# Mutational analysis of a nanobody against a Streptomyces SMI1/KNR4 family protein

The starting design was a 126-residue nanobody that met its target, an SMI1/KNR4 family protein from Streptomyces, through its CDR2 and CDR3 loops. All structures and effects on binding were computed, not measured.

Target sequence: MSRVDELERALPELREQRPGRAREIDWSEMARVLGTDLPSDYKELSEAYPTFSVGGFLLVGTPWPGHEAESAASKLDALDVLEDLVDADMAHGYVPYPRPGGLLHCAESSSGDMFYWRTGDSDPDAWPVVVSTRNDDWWEHENGLVSLLAGLISGDIPPWGLPDPFLGGDTTVWLADGRTS

Starting nanobody: QVQLQESGGGLVQAGGSLRLSCAASGNVDSINIMGWYRQAPGKERELVASILYEFFPNYADSVKGRFTISRDNAKNTVYLQMNSLKPEDTAVYYCAAKTGSLSIAKLQYAKYVDYWGQGTQVTVSS

Backbone model:
Amino acid sequence: MSRVDELERALPELREQRPGRAREIDWSEMARVLGTDLPSDYKELSEAYPTFSVGGFLLVGTPWPGHEAESAASKLDALDVLEDLVDADMAHGYVPYPRPGGLLHCAESSSGDMFYWRTGDSDPDAWPVVVSTRNDDWWEHENGLVSLLAGLISGDIPPWGLPDPFLGGDTTVWLADGRTS
Amino acid sequence: QVQLQESGGGLVQAGGSLRLSCAASGNVDSINIMGWYRQAPGKERELVASILYEFFPNYADSVKGRFTISRDNAKNTVYLQMNSLKPEDTAVYYCAAKTGSLSIAKLQYAKYVDYWGQGTQVTVSS
Repeated sequence: MSRVDELERALPELREQRPGRAREIDWSEMARVLGTDLPSDYKELSEAYPTFSVGGFLLVGTPWPGHEAESAASKLDALDVLEDLVDADMAHGYVPYPRPGGLLHCAESSSGDMFYWRTGDSDPDAWPVVVSTRNDDWWEHENGLVSLLAGLISGDIPPWGLPDPFLGGDTTVWLADGRTS
Repeated sequence: QVQLQESGGGLVQAGGSLRLSCAASGNVDSINIMGWYRQAPGKERELVASILYEFFPNYADSVKGRFTISRDNAKNTVYLQMNSLKPEDTAVYYCAAKTGSLSIAKLQYAKYVDYWGQGTQVTVSS
């Protein structure tokens, strides 16, 4: 059972809107610009869905096919906020990618909560997810982004430092087809 | 290069409504996020609302429930519907655009804005 299946089970509205064709993403170009490969659960999610939001709260950015360099650059651009926190001694010992063991952005909320991979392991599937909440709570999840999101949505993972319930009961899904309009 | 042009500002009585518009021109395909900031005399410029593409809005706490941001990508225009206006909403309102990012959190900080409009005055009389 894939990690995307777990998320779809927790969030049936996402599956109801699943596009009929897988998206063709040039992961070699993503890796060239980022300087690293990415976790397989995120790749599977990205091949199934464009950027999407849940409950007007959770935002999950996935690459735009044919614009992989821009998509990768956008992930790196997101780290400026973390760099400011490091400069202010407010990052709790974390550092931004590409520093050794640095954090790489993977999702966020409308309230300023951030989800990162803590890089370092040569196998991206071994990277934990670091949650940095707007309330200055920092914690880690070992099993990747997609399982974390599924667990937060289902309630199987306590939403420490995040809203409780995580989505406030609103599971409305919007897919970002806006690049075509 | 991107140019932003605001319209719709003016004088209104407390409790009234205004609708601001901001049309983007130039290299508009690069714009991911648009938004509105405001600056009252003697205060720092602050985020009012922002929106990623057409579908993911974000609001300052002081305006939630009263203001609505929307975006028409076909017209490359962002709107701010301001209802139940209060004297403390009096400010110059600036259109803002960010390219190269999907992180709406960055528009919480004026330093990360790539393009600004020239501003439009909103004055709410008591």

Numbering is sequential along each chain, not by an antibody scheme. In CDR2, Phe55 and Phe56 lay on the target surface around Ser53 and Leu59. In CDR3, residues 103 to 105 hydrogen-bonded to target Glu108, while Lys98, Lys106 and Lys111 formed salt bridges with a helix bearing target Asp77, Asp80 and Asp84. All mutations were in the nanobody, and each mutant was compared with the parent sequence, the best design up to that point.

## 1. Positions 28, 57 and 100

Mutating valine 28 to threonine, proline 57 to methionine and glycine 100 to asparagine was predicted to stabilize the complex. Position 28, in CDR1, stayed off the target, Met57 grazed target Ser110, and Asn100 remained at the edge of target Ser74 and Asp77. Neighbouring Phe56 gained contact with target Ser109, but the contacts did not clearly explain the gain. This mutant became the parent sequence.

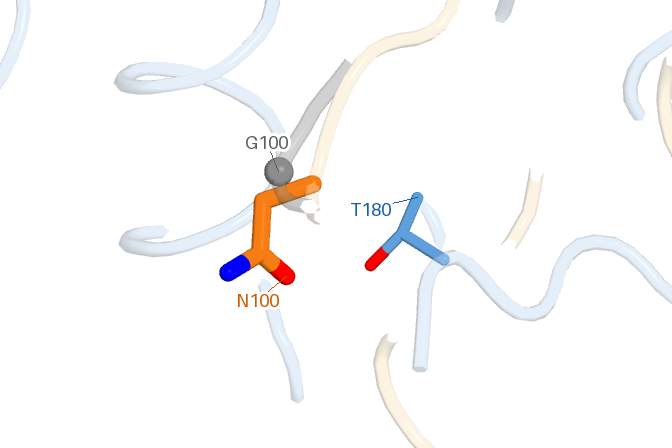
Glycine 100 to asparagine with target Thr180, showing the old side chain in gray, the new one in orange and the target in blue. In every panel, a dashed line is a polar contact in that particular model; only those that persist from model to model count as bonds in the text.

## 2. Positions 104 and 108

With isoleucine 104 changed to asparagine and glutamine 108 to leucine, predicted affinity fell. Residue 104 kept its backbone hydrogen bond to target Glu108, and nanobody residue 108 made no lasting contact in either form. The contacts left the decline unexplained.

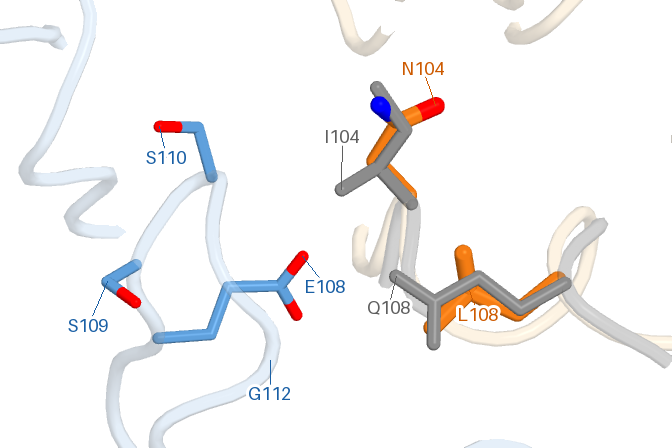
Isoleucine 104 to asparagine and glutamine 108 to leucine, with target Glu108, Ser109, Ser110 and Gly112.

## 3. Positions 105 and 109

Alanine 105 to leucine with tyrosine 109 to methionine left predicted affinity about the same. Leu105 rested against target Gly112 and Met114, making fuller contact than alanine, while residue 109 traded a glancing contact with target Val81 for one with Asp84. There appeared to be room for leucine at 105, but the parent sequence was kept.

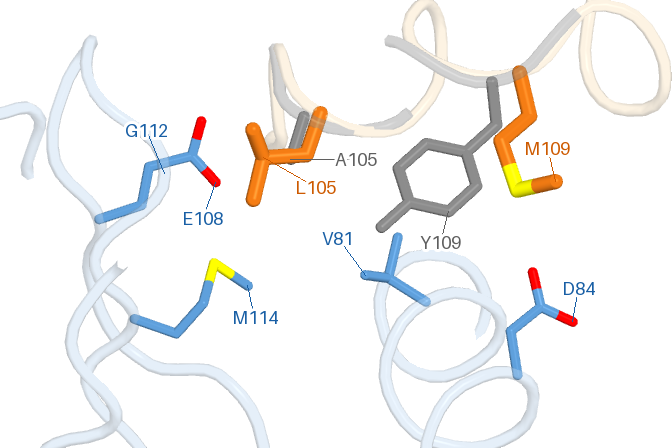
Alanine 105 to leucine and tyrosine 109 to methionine, with target Val81, Asp84, Gly112 and Met114.

## 4. Positions 106 and 107

The predicted effect of lysine 106 to arginine and leucine 107 to phenylalanine was positive. Arg106 preserved the salt bridges to target Asp77 and Asp80, and residue 107 stayed out of the interface. Asn100 and Leu102 gained contacts with target Trp64 and Ser71, respectively, which may have outweighed the loss of salt bridges from Lys98 and Lys111. Both mutations were carried forward.

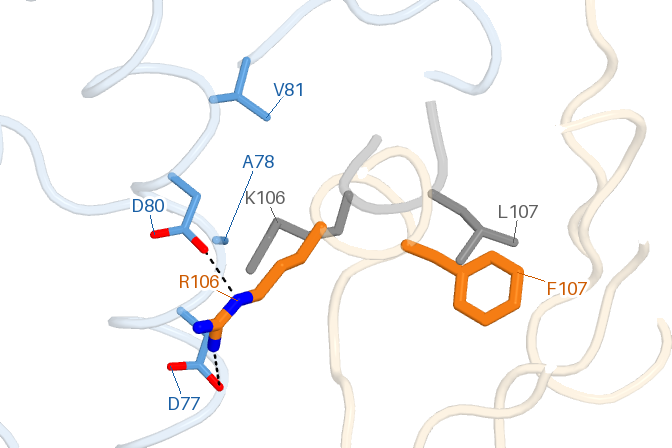
Lysine 106 to arginine and leucine 107 to phenylalanine, with target Asp77, Ala78, Asp80 and Val81.

## 5. Positions 53 and 103

Tyrosine 53 to methionine with serine 103 to asparagine was predicted to destabilize the complex strongly. Tyr53 had lain against target Thr51 and Ala176 and hydrogen-bonded to Trp64, whereas methionine only leaned on Trp64. Asn103 contacted target Ala78 and Glu108 but lacked the serine's hydrogen bond to Glu108. Either mutation could have been responsible.

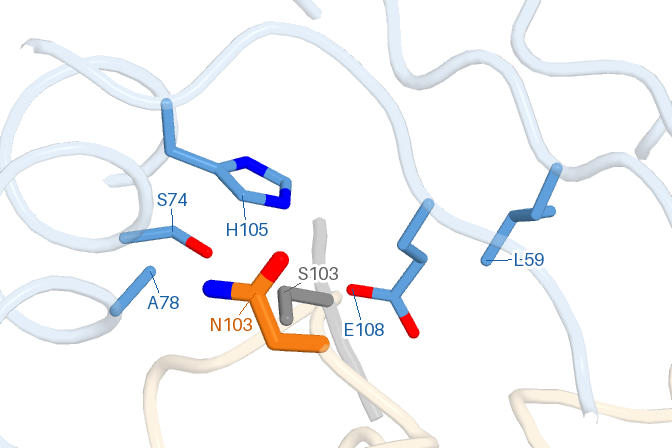
Serine 103 to asparagine, with target Ser74, Ala78, His105 and Glu108.

## 6. Positions 32 and 53

When asparagine 32 became lysine and tyrosine 53 became leucine, predicted affinity fell sharply. Residue 32, in CDR1, was peripheral in both forms. Leu53 reached target Thr180 but kept none of the tyrosine's contacts, and the nanobody shifted on the target. This suggested that the long, hydroxyl-tipped ring had helped to position CDR2.

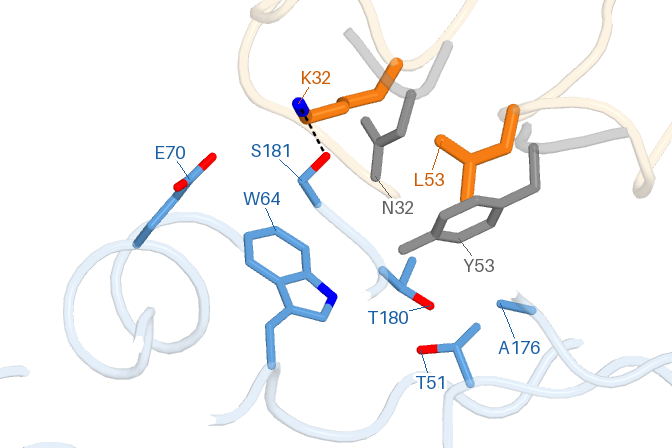
Tyrosine 53 to leucine and asparagine 32 to lysine, with target Thr51, Trp64, Glu70, Ala176 and Thr180.

## 7. Positions 102 and 103

Leucine 102 to glutamate and serine 103 to histidine had a strongly negative predicted effect. Leu102 had nestled among target Gly61, Trp64, Ser71 and Ser74, and glutamate exchanged that packing for a hydrogen bond to Trp64. His103 hydrogen-bonded to target Ser74 and Glu108, but Tyr53 lost its contacts. The new polar bonds probably could not repay the lost packing and the cost of burying a charge.

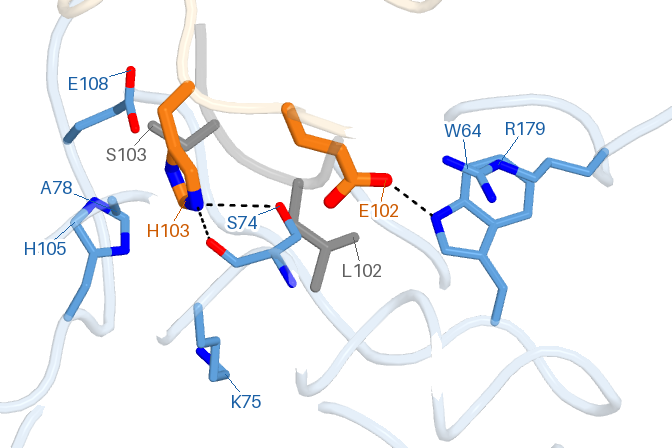
Leucine 102 to glutamate and serine 103 to histidine, with target Trp64, Ser74, Ala78, His105 and Glu108.

## 8. Positions 101 and 103

Replacing serine 101 with valine and serine 103 with alanine greatly lowered predicted affinity. Residue 101 made only slight contact either way, while Ala103 had no hydroxyl to offer target Glu108. Tyr53, Phe56 and Leu102 also lost contacts, so the cause may have been a wider disturbance of the loops.

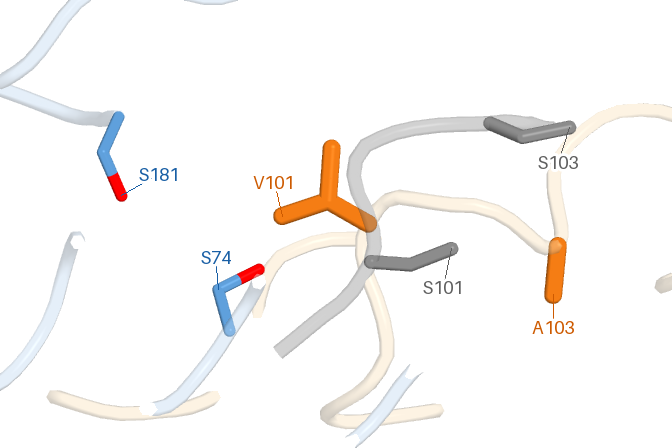
Serine 103 to alanine and serine 101 to valine, with target Ser74 and Ser181 and the old nanobody laid onto the new pose.

## 9. Positions 102 and 106

Predicted affinity rose when leucine 102 and arginine 106 were each mutated to isoleucine. Ile102 kept its backbone hydrogen bond to target Ser74 and exchanged contacts with Trp64 and Ser71 for Thr62 and Lys75. Ile106 gave up the arginine's salt bridges and lay against target Asp77 and Ala78, while Tyr109 and Tyr112 settled onto the same helix. Close packing seemed able to replace exposed charge pairs there. This mutant became the parent sequence.

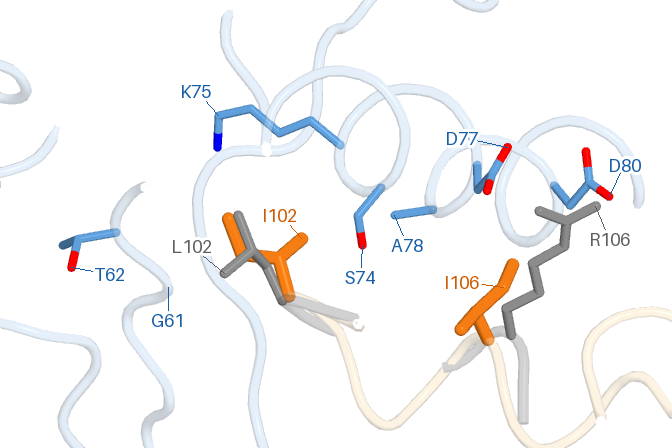
Leucine 102 and arginine 106 to isoleucine, with target Gly61, Thr62, Ser74, Lys75, Asp77, Ala78 and Asp80.

## 10. Positions 56 and 103

Phenylalanine 56 to lysine with serine 103 to histidine was predicted to destabilize the complex severely. Phe56 had filled a site formed by target Ser53, Gly56 to Leu59, Ser109 and Ser110, and Ser103 had bonded to target Glu108. The mutant could not be placed reliably, so its contacts were unknown. A charged chain would plausibly suit this partly nonpolar site poorly, although histidine may also have contributed.

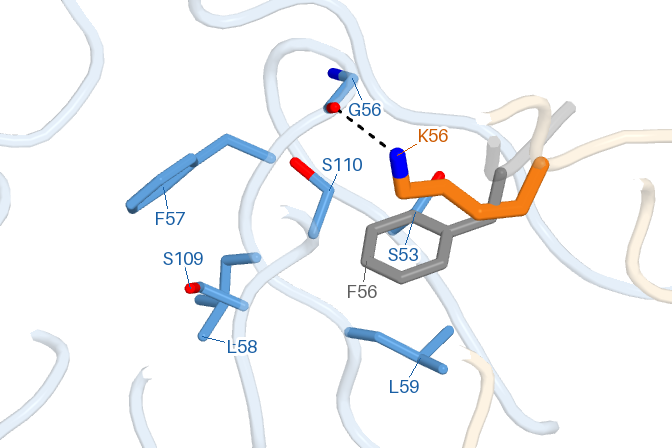
Phenylalanine 56 to lysine, with target Ser53, Gly56 to Leu59, Ser109 and Ser110.

## 11. Positions 52 and 103

The predicted effect of leucine 52 to isoleucine and serine 103 to glycine was roughly neutral. Ile52 sat more loosely on target Leu59, and Gly103 lost the side-chain hydrogen bond to target Glu108. That bond therefore seemed dispensable, and its loss alone was unlikely to explain the earlier declines. The parent sequence was retained.

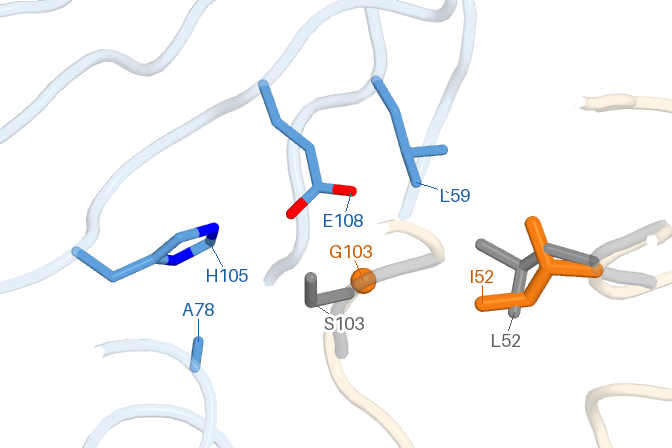
Serine 103 to glycine and leucine 52 to isoleucine, with target Leu59, Ala78, His105 and Glu108.

## 12. Positions 55 and 58

Mutating phenylalanine 55 to aspartate and asparagine 58 to leucine caused a large fall in predicted affinity. Phe55 had covered target Ser53, Trp174, Leu175 and Ala176, but aspartate engaged only Trp174. Leu58 still met target Ser110 but could not hydrogen-bond to its backbone as asparagine had. The nanobody shifted, perhaps because the largely hydrophobic patch had lost its partner.

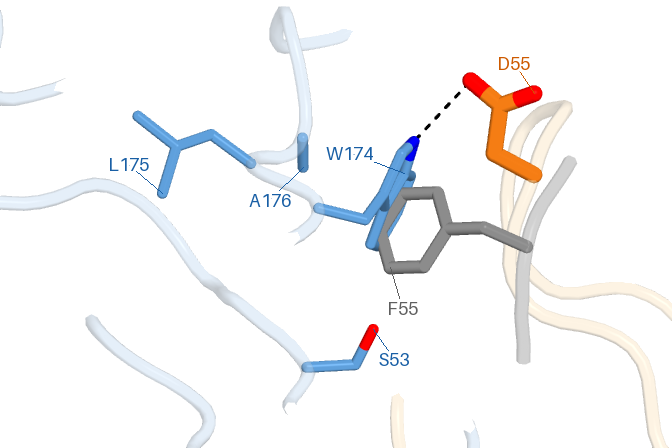
Phenylalanine 55 to aspartate, with target Ser53, Trp174, Leu175 and Ala176.

## 13. Positions 56 and 109

For phenylalanine 56 to glycine with tyrosine 109 to phenylalanine, the predicted effect was strongly negative. Gly56 left the site around target Leu59 vacant. Phe109 kept contact with target Val81 but lost Asp80 and the hydrogen bond to Asp84. Removal of the extensively packed Phe56 ring was the likelier main cause.

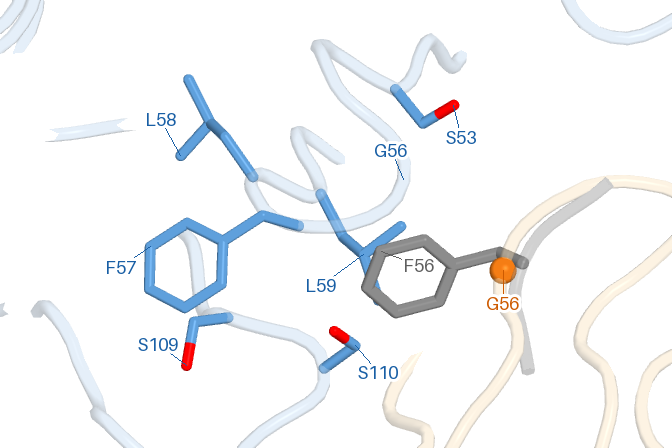
Phenylalanine 56 to glycine, with target Ser53, Gly56 to Leu59, Ser109 and Ser110.

## 14. Positions 53, 102 and 112

Tyrosine 53 to isoleucine, isoleucine 102 to tyrosine and tyrosine 112 to arginine together lowered predicted affinity. Ile53 merely brushed target Ala176, losing the hydrogen bonds to Trp64 and the Thr180 backbone. Tyr102 extended its packing to target Pro63, Trp64 and Ser71, and Arg112 formed salt bridges with target Asp77 and Asp80. These additions apparently did not offset the loss at 53.

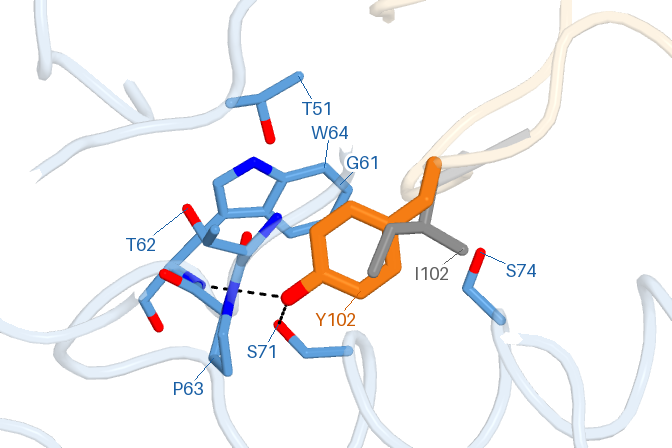
Isoleucine 102 to tyrosine, with target Gly61 to Trp64, Ser71 and Ser74.

## 15. Positions 53 and 104

The combination of tyrosine 53 to valine and isoleucine 104 to proline was predicted to destabilize the complex greatly. The short valine only skimmed target Thr180. Pro104 met target Leu59 but, having no amide hydrogen, lost the backbone bond to target Glu108. Both loops had thus given up likely anchors.

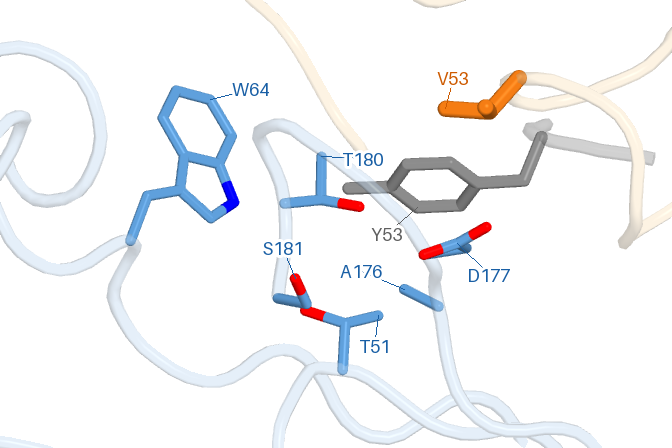
Tyrosine 53 to valine, with target Thr51, Trp64, Ala176 and Thr180.

## 16. Positions 29, 52 and 102

With aspartate 29 mutated to asparagine, leucine 52 to proline and isoleucine 102 to glutamine, predicted affinity fell steeply. Residue 29 lost a faint contact with target Thr180, and Pro52 left target Leu59. Gln102 contacted only target Trp64, without the backbone bond to Ser74. The nanobody moved, possibly because proline distorted CDR2 or polar glutamine fitted the isoleucine's site poorly.

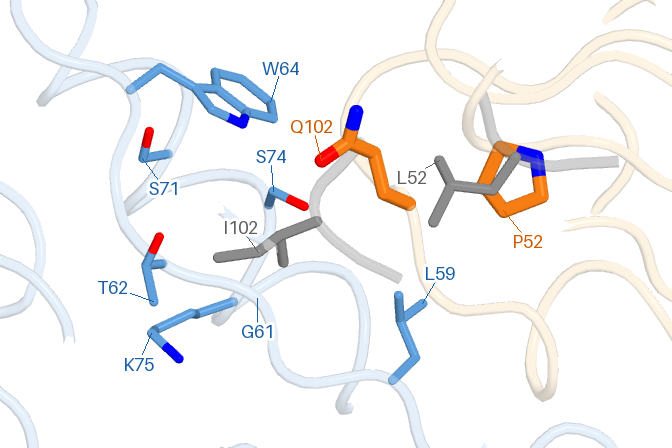
Isoleucine 102 to glutamine and leucine 52 to proline, with target Leu59, Gly61, Thr62, Trp64, Ser74 and Lys75.

## 17. Positions 55, 102 and 105

Phenylalanine 55 to glycine, isoleucine 102 to alanine and alanine 105 to leucine had a large negative predicted effect. Gly55 and Ala102 made only marginal contacts, and the nanobody was displaced, although Leu105 spread over target Glu108 to Ser110, Gly112 and Met114. Since Leu105 had been tolerated in mutant 3, the two truncations were the more probable cause.

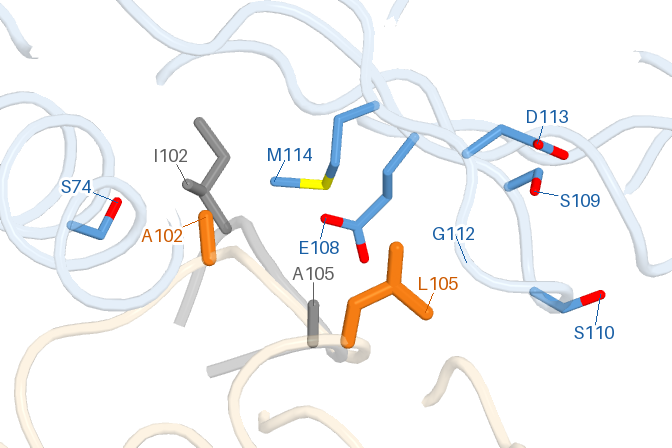
Isoleucine 102 to alanine and alanine 105 to leucine, with target Ser74, Glu108 to Ser110, Gly112 and Met114.

## 18. Positions 30 and 55

Serine 30 to glycine with phenylalanine 55 to leucine was predicted to destabilize the complex. Residue 30, in CDR1, lost light contacts with target Arg179 and Thr180. Leu55 held target Trp174 but not Ser53, Leu175 or Ala176, suggesting that this patch needed the breadth of a ring as well as hydrophobicity.

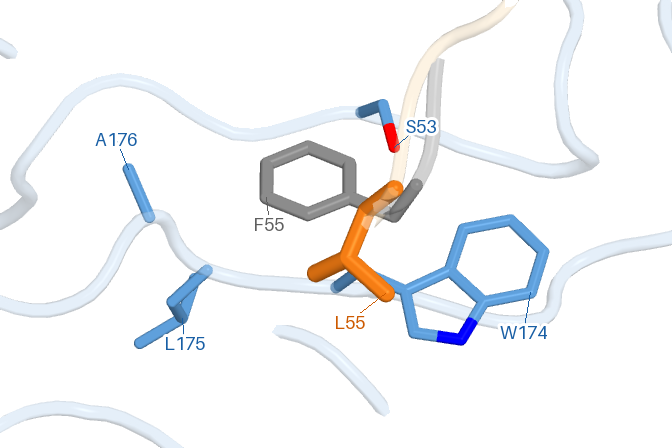
Phenylalanine 55 to leucine, with target Ser53, Trp174, Leu175 and Ala176.

## Best design and requirements of the target

Mutant 9 was best overall, with a confidently modelled interface and far higher predicted affinity than the starting design. It carried the new residues Thr28, Met57, Asn100, Ile102, Ile106 and Phe107.

Final nanobody: QVQLQESGGGLVQAGGSLRLSCAASGNTDSINIMGWYRQAPGKERELVASILYEFFMNYADSVKGRFTISRDNAKNTVYLQMNSLKPEDTAVYYCAAKTNSISIAIFQYAKYVDYWGQGTQVTVSS

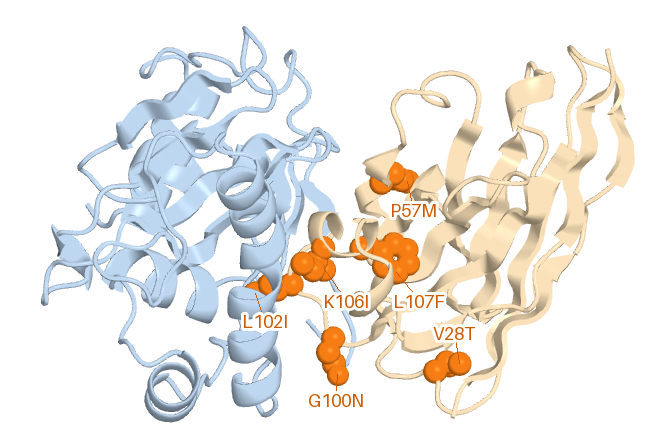
The final complex, with the target in pale blue, the nanobody in pale orange and side chains that differ from the start as orange spheres.

No mutation was tested alone, so positional preferences remained inferences. The predictions favored an aromatic CDR2, with Tyr53 hydrogen-bonding to target Trp64 and Thr180, Phe55 covering target Trp174 to Ala176, and Phe56 filling the site beside target Leu59. Every mutant that replaced one of these rings had lower predicted affinity.

In CDR3, the predictions favored a sizeable hydrophobic residue at 102, serine or glycine at 103, and backbone hydrogen bonds from 104 and 105 to target Glu108. Along the target's acidic helix, they favored packing by Ile106, Tyr109 and Tyr112, and positive charge at 106 was not required. They argued against charged or very small residues at 55, 56 and 102, bulky residues at 103, and proline at 52 or 104.